The surface this binder covers is a mostly helical face of a tetratricopeptide repeat protein from a SAR202 cluster bacterium, where aromatic and aliphatic side chains lie among charged ones. The 69-residue minibinder meets it mainly with its second and third helices.

Target sequence: MGQFHLAIRDYDKALRLDPKFVLGYLIRGLALNELDQHMQAVENYDQAINLSPDFTHAFIGRALAHAALGNDAEAQQDTDRAVDLGRHREQMEARLAAITEQR

Starting binder: SSKEEFEKFQKKAIKYLEENAKNLEELIEGAIKFLKELEEFAKKISVESIKKFLDKLSKKILELLDKIQ

All structures and outcomes here are computed predictions, untested by experiment. Each mutant makes two edits to the parent, the best binder so far, so neither edit can usually take the credit or blame alone.

If I28A and E39D go into the binder, is the complex more or less stable?

Prediction: Much less stable. In the parent's second helix, Ile28 rests against the target's Phe4, Leu30 and Ala31, and Glu39 against its Lys13 and Leu17. The mutant cannot be placed reliably, plausibly because alanine gives up too much hydrophobic packing. The parent stays.

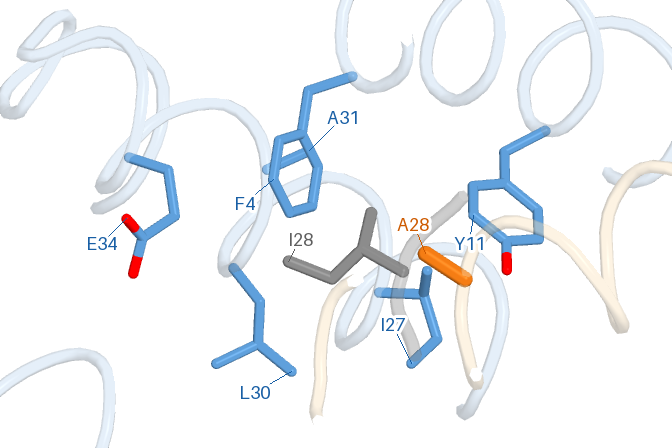
I28A, with the old side chain gray, the new one orange, and target residues including Phe4, Leu30 and Ala31 blue. Only one of the repeated predictions is pictured each time, with dashes for its possible hydrogen bonds; the text follows the consensus of the predictions, so the two can differ.

Is the E25P, L54K mutant worth synthesizing for tighter binding?

Prediction: Yes, likely worth it, with a large gain. On the third helix, Lys54 keeps leucine's contact with target Phe21 and adds a salt bridge to target Asp18, a natural fit for a long carbon chain with a charged tip. Binder position 25 only grazes the target before and after. This mutant becomes the parent.

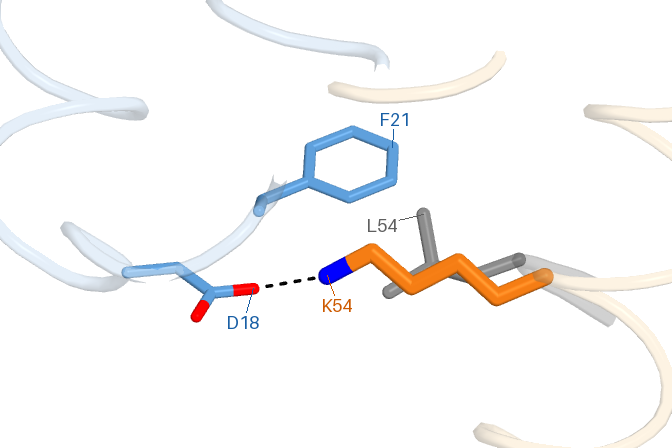
L54K beside target Asp18 and Phe21.

Are L35I and S58Y together affinity-enhancing, affinity-reducing or affinity-neutral?

Prediction: Affinity-reducing. Binder Ile35 still meets target Tyr11 and Phe21, while Tyr58 reaches target Phe21 as well as Leu23. The binder's Lys54 loses its own contact with Phe21, so the tyrosine may be crowding it out. Neither edit is kept.

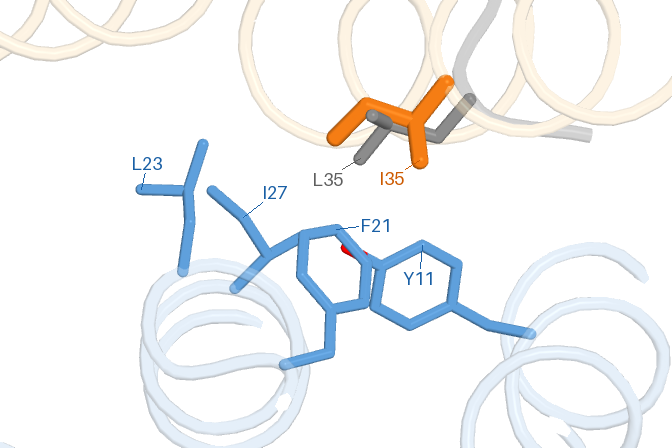
L35I among target Tyr11, Phe21, Leu23 and Ile27.

Do L24F and D66S make a stronger or weaker binder?

Prediction: Much weaker. The parent's Leu24 lies by target Glu34, and its Asp66 forms a hydrogen bond with target His57 and a salt bridge with Arg87. No dependable arrangement emerges for the mutant, though serine's lack of charge is a possible cause. The parent stands.

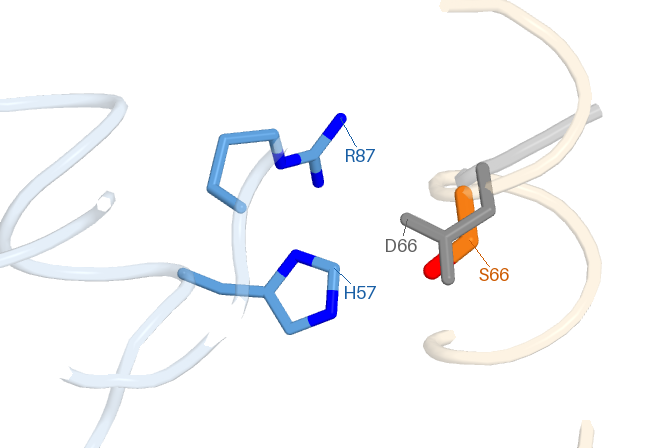
D66S beside target His57 and Arg87.

With F9Y and E29L, does the complex gain or lose stability?

Prediction: It gains stability. Binder position 29 touches target Phe4 either way, but leucine is presumably a better neighbour for that ring than a charged glutamate. Position 9, on the binder's first helix, makes no lasting target contact as either residue. Both edits carry forward.

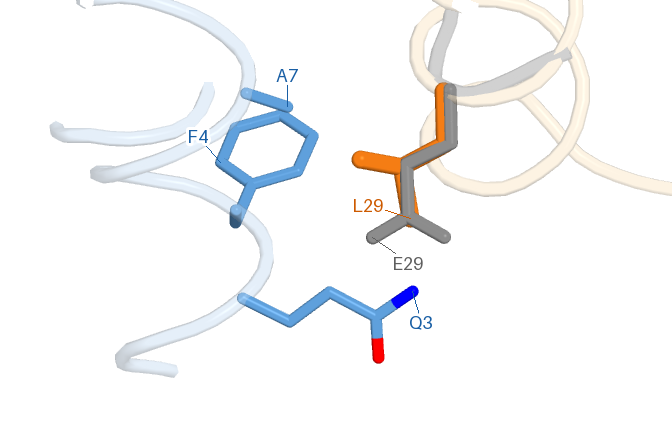
E29L near target Gln3, Phe4 and Ala7.

If tighter binding is the goal, is the P25K, L35Y mutant worth making?

Prediction: Probably not; binding looks unchanged. Binder Lys25 leans on target Phe4 as proline does in the parent. Tyr35 keeps the target's Tyr11 and Phe21 and adds its Leu23, which suggests room for a ring but no clear reward. The parent is retained.

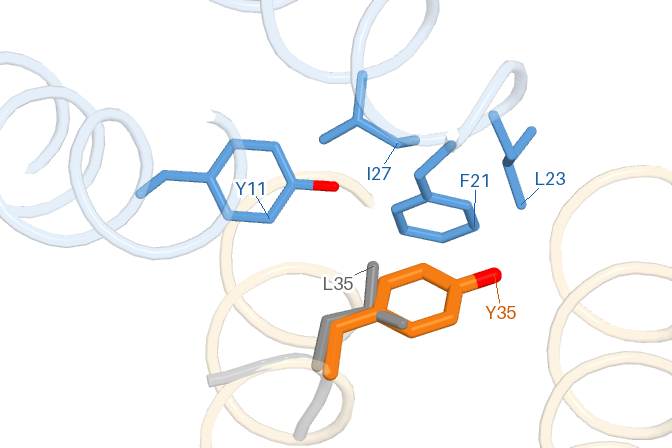
L35Y among target Tyr11, Phe21, Leu23 and Ile27.

How should E39Q with L62V be classed: affinity-enhancing, reducing or neutral?

Prediction: Affinity-reducing. Binder Gln39 removes a negative charge near target Asp18 and touches the target's Leu17 as well as Ala14. The shorter Val62 holds target Phe55 and His57 but no longer reaches Leu23, a loss that may outweigh any relief from repulsion. Both edits are dropped.

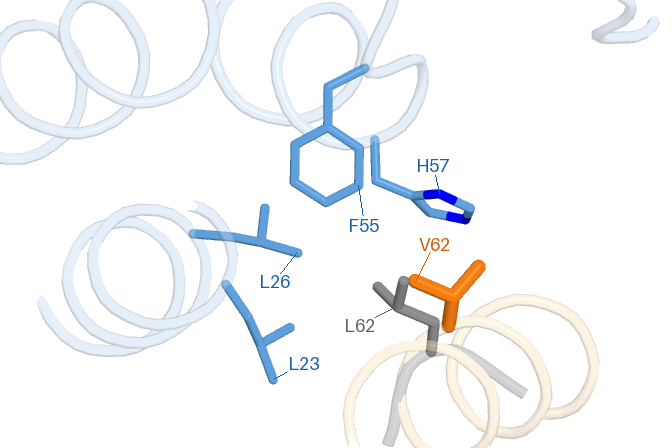
L62V with target Leu23, Leu26, Phe55 and His57.

Would you call the binder stronger or weaker after I32M and E39A?

Prediction: Stronger. The binder's flexible Met32 keeps target Ala7 and Tyr11 and trades Ile27 for the target's Phe4, Ile8 and Ala31. Binder Ala39 still touches target Ala14, without placing a like charge near Asp18. Broader packing and less repulsion may both help, although binder Lys36 loses its salt bridge to target Asp10. This is the new parent.

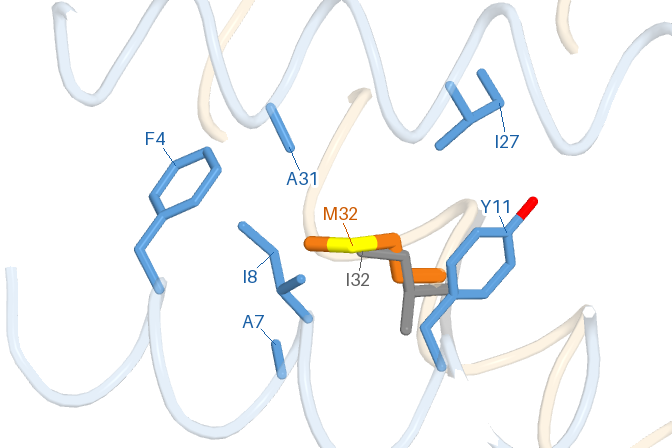
I32M among target Phe4, Ala7, Ile8, Tyr11, Ile27 and Ala31.

Do I28L and L62Y leave the complex more or less stable?

Prediction: Less stable. Binder Leu28 exchanges target Glu34 for Ile27 while keeping its other partners, and Tyr62 meets the same target residues as leucine. The contacts do not explain the decline. The parent stays.

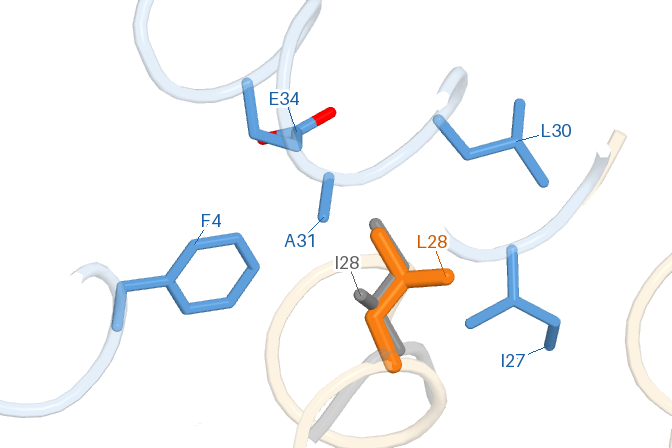
I28L with target Phe4, Ile27, Leu30, Ala31 and Glu34.

Does the L24R, A31L mutant merit synthesis in a search for tighter binding?

Prediction: No, it probably binds worse. Binder Arg24 sits more firmly against target Glu34 than leucine does, but brings positive charge near target Arg95. Binder Leu31 keeps alanine's contact with target Ile27, while Leu62 loses target Leu23 and Gln69 rearranges its contacts. Repulsion or added bulk could be responsible, and neither edit is kept.

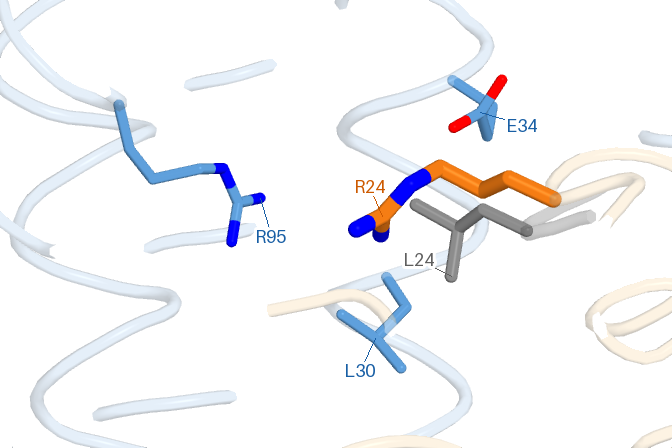
L24R near target Leu30, Glu34 and Arg95.

Does L24R paired with A31R enhance affinity, reduce it or leave it alone?

Prediction: It reduces affinity sharply, and no reliable bound structure is found. This mutant differs from the previous one only at binder position 31, so arginine fares worse there than leucine. A long, charged side chain probably fits badly where the parent's alanine meets target Ile27. The parent is unchanged.

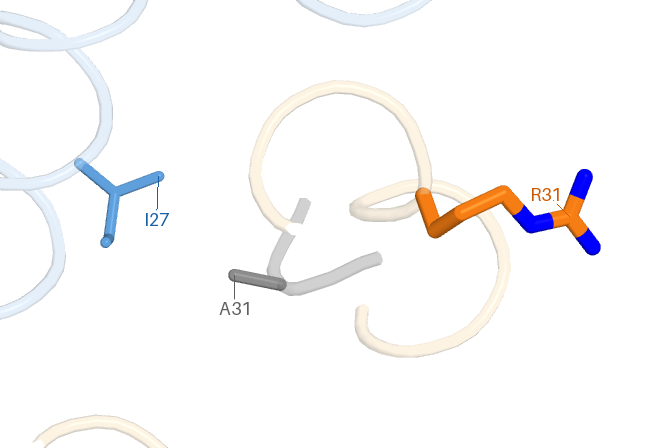
A31R beside target Ile27, with the mutant laid onto the parent's pose.

Is a binder carrying A39G and I61L stronger or weaker?

Prediction: Weaker. Binder Gly39 loses alanine's contact with target Ala14, and glycine may also loosen the helix. Binder Leu61 touches target Ile27 in addition to Leu23, but the pair still falls short and is set aside.

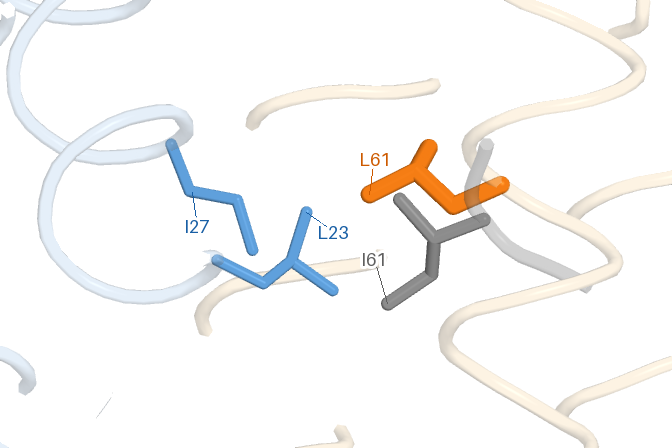
I61L beside target Leu23 and Ile27.

What do A39Q and K54F do to the stability of the complex?

Prediction: They lower it greatly. Binder Gln39 keeps target Ala14. Phe54 lies against target Phe21 and Leu23 but cannot replace lysine's salt bridge to Asp18, and binder Ile61 loses its contact with Leu23. The missing charge pair is a likely cause. The parent stands.

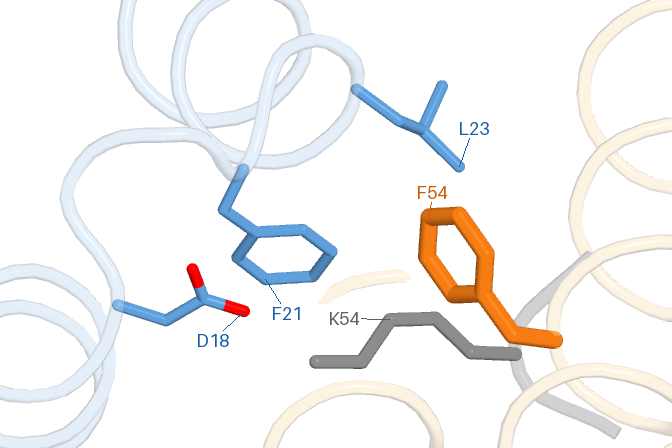
K54F with target Asp18, Phe21 and Leu23.

Is L35R with K54E worth synthesizing to tighten binding?

Prediction: No, it probably binds far worse. Binder Arg35 keeps target Tyr11 and Phe21 and takes over the salt bridge to Asp18. Glu54, presumably repelled by that aspartate, loses steady contact with the target, and binder Met32 slips from target Ile8 and Ala31. A bridge from another position seems no substitute, and both edits are discarded.

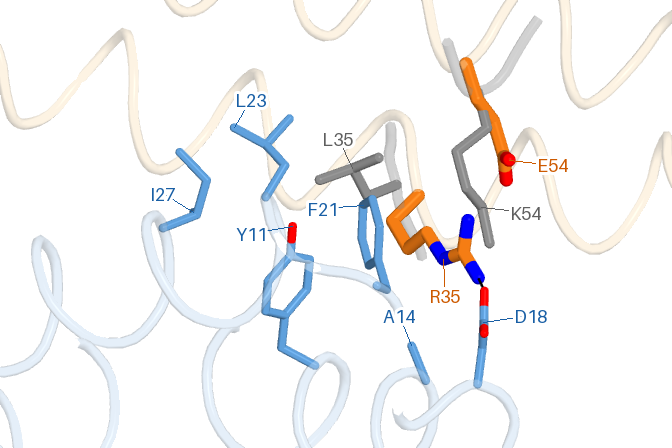
L35R and K54E with target residues including Tyr11, Asp18 and Phe21.

Which describes I28L with L62R: affinity-enhancing, reducing or neutral?

Prediction: Affinity-reducing. Binder Leu28 again swaps target Glu34 for Ile27, which binder Ala31 stops touching. Arg62 keeps target Phe55 but loses Leu23 and His57, suggesting that it fits this largely nonpolar patch poorly. The parent stays.

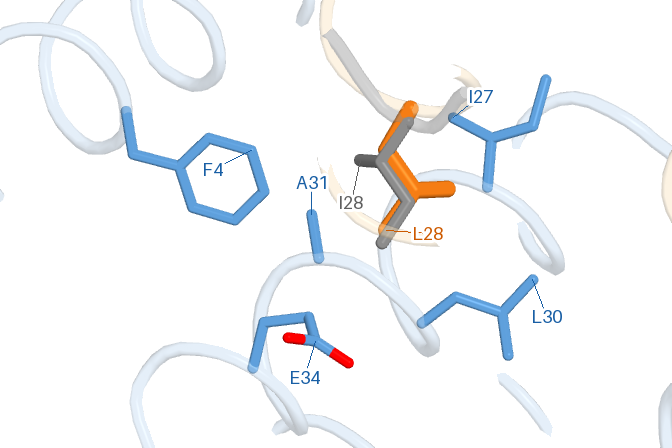
I28L among target Phe4, Ile27, Leu30, Ala31 and Glu34.

If L24N and L35V are made, is the result a stronger or weaker binder?

Prediction: Weaker. Binder position 24 still only brushes target Glu34, and Val35 keeps target Tyr11 and Phe21, so the contacts offer no explanation. Valine, like the isoleucine tried there earlier, branches close to the backbone and may suit this helical site less well. Neither edit is kept.

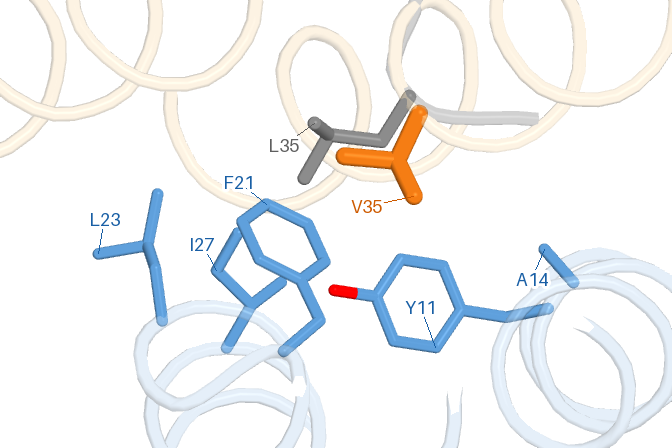
L35V with target Tyr11, Ala14, Phe21, Leu23 and Ile27.

The best design overall carries F9Y, E25P, E29L, I32M, E39A and L54K. It is predicted to be far better than the start, and its interface is modelled with confidence.

Final binder: SSKEEFEKYQKKAIKYLEENAKNLPELILGAMKFLKELAEFAKKISVESIKKFKDKLSKKILELLDKIQ

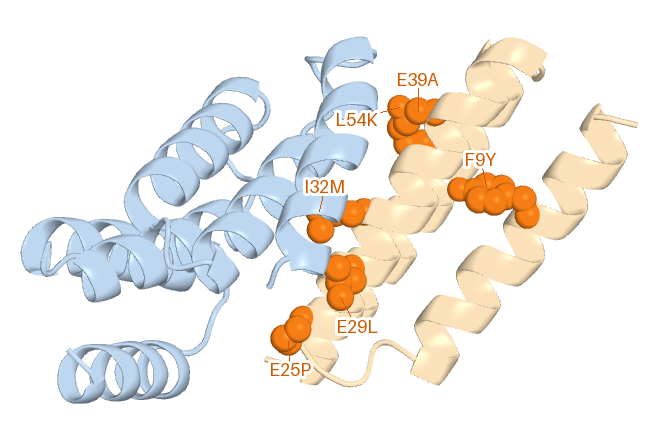
The whole final complex, with the target pale blue, the binder pale orange, and side chains that differ from the start as orange spheres.

Against this target, the predictions favor a hydrophobic face on the binder's second helix: Ile28 and Leu29 on target Phe4, Met32 reaching from target Phe4 to Tyr11, and Leu35 on target Tyr11 and Phe21, where tyrosine also appears tolerated. Alanine suits binder positions 31 and 39, facing target Ile27 and Ala14. On the third helix, they favor Leu62 across target Leu23, Phe55 and His57, flanked by two charge pairs: binder Lys54 with target Asp18, and binder Asp66 with target Arg87.

Because the edits come in pairs, most warnings about single positions are inferences. The predictions argue against removing either of those binder charges, placing arginine at 31, shrinking Ile28, replacing Leu62 with valine, tyrosine or arginine, and using valine or isoleucine at 35 or glycine at 39.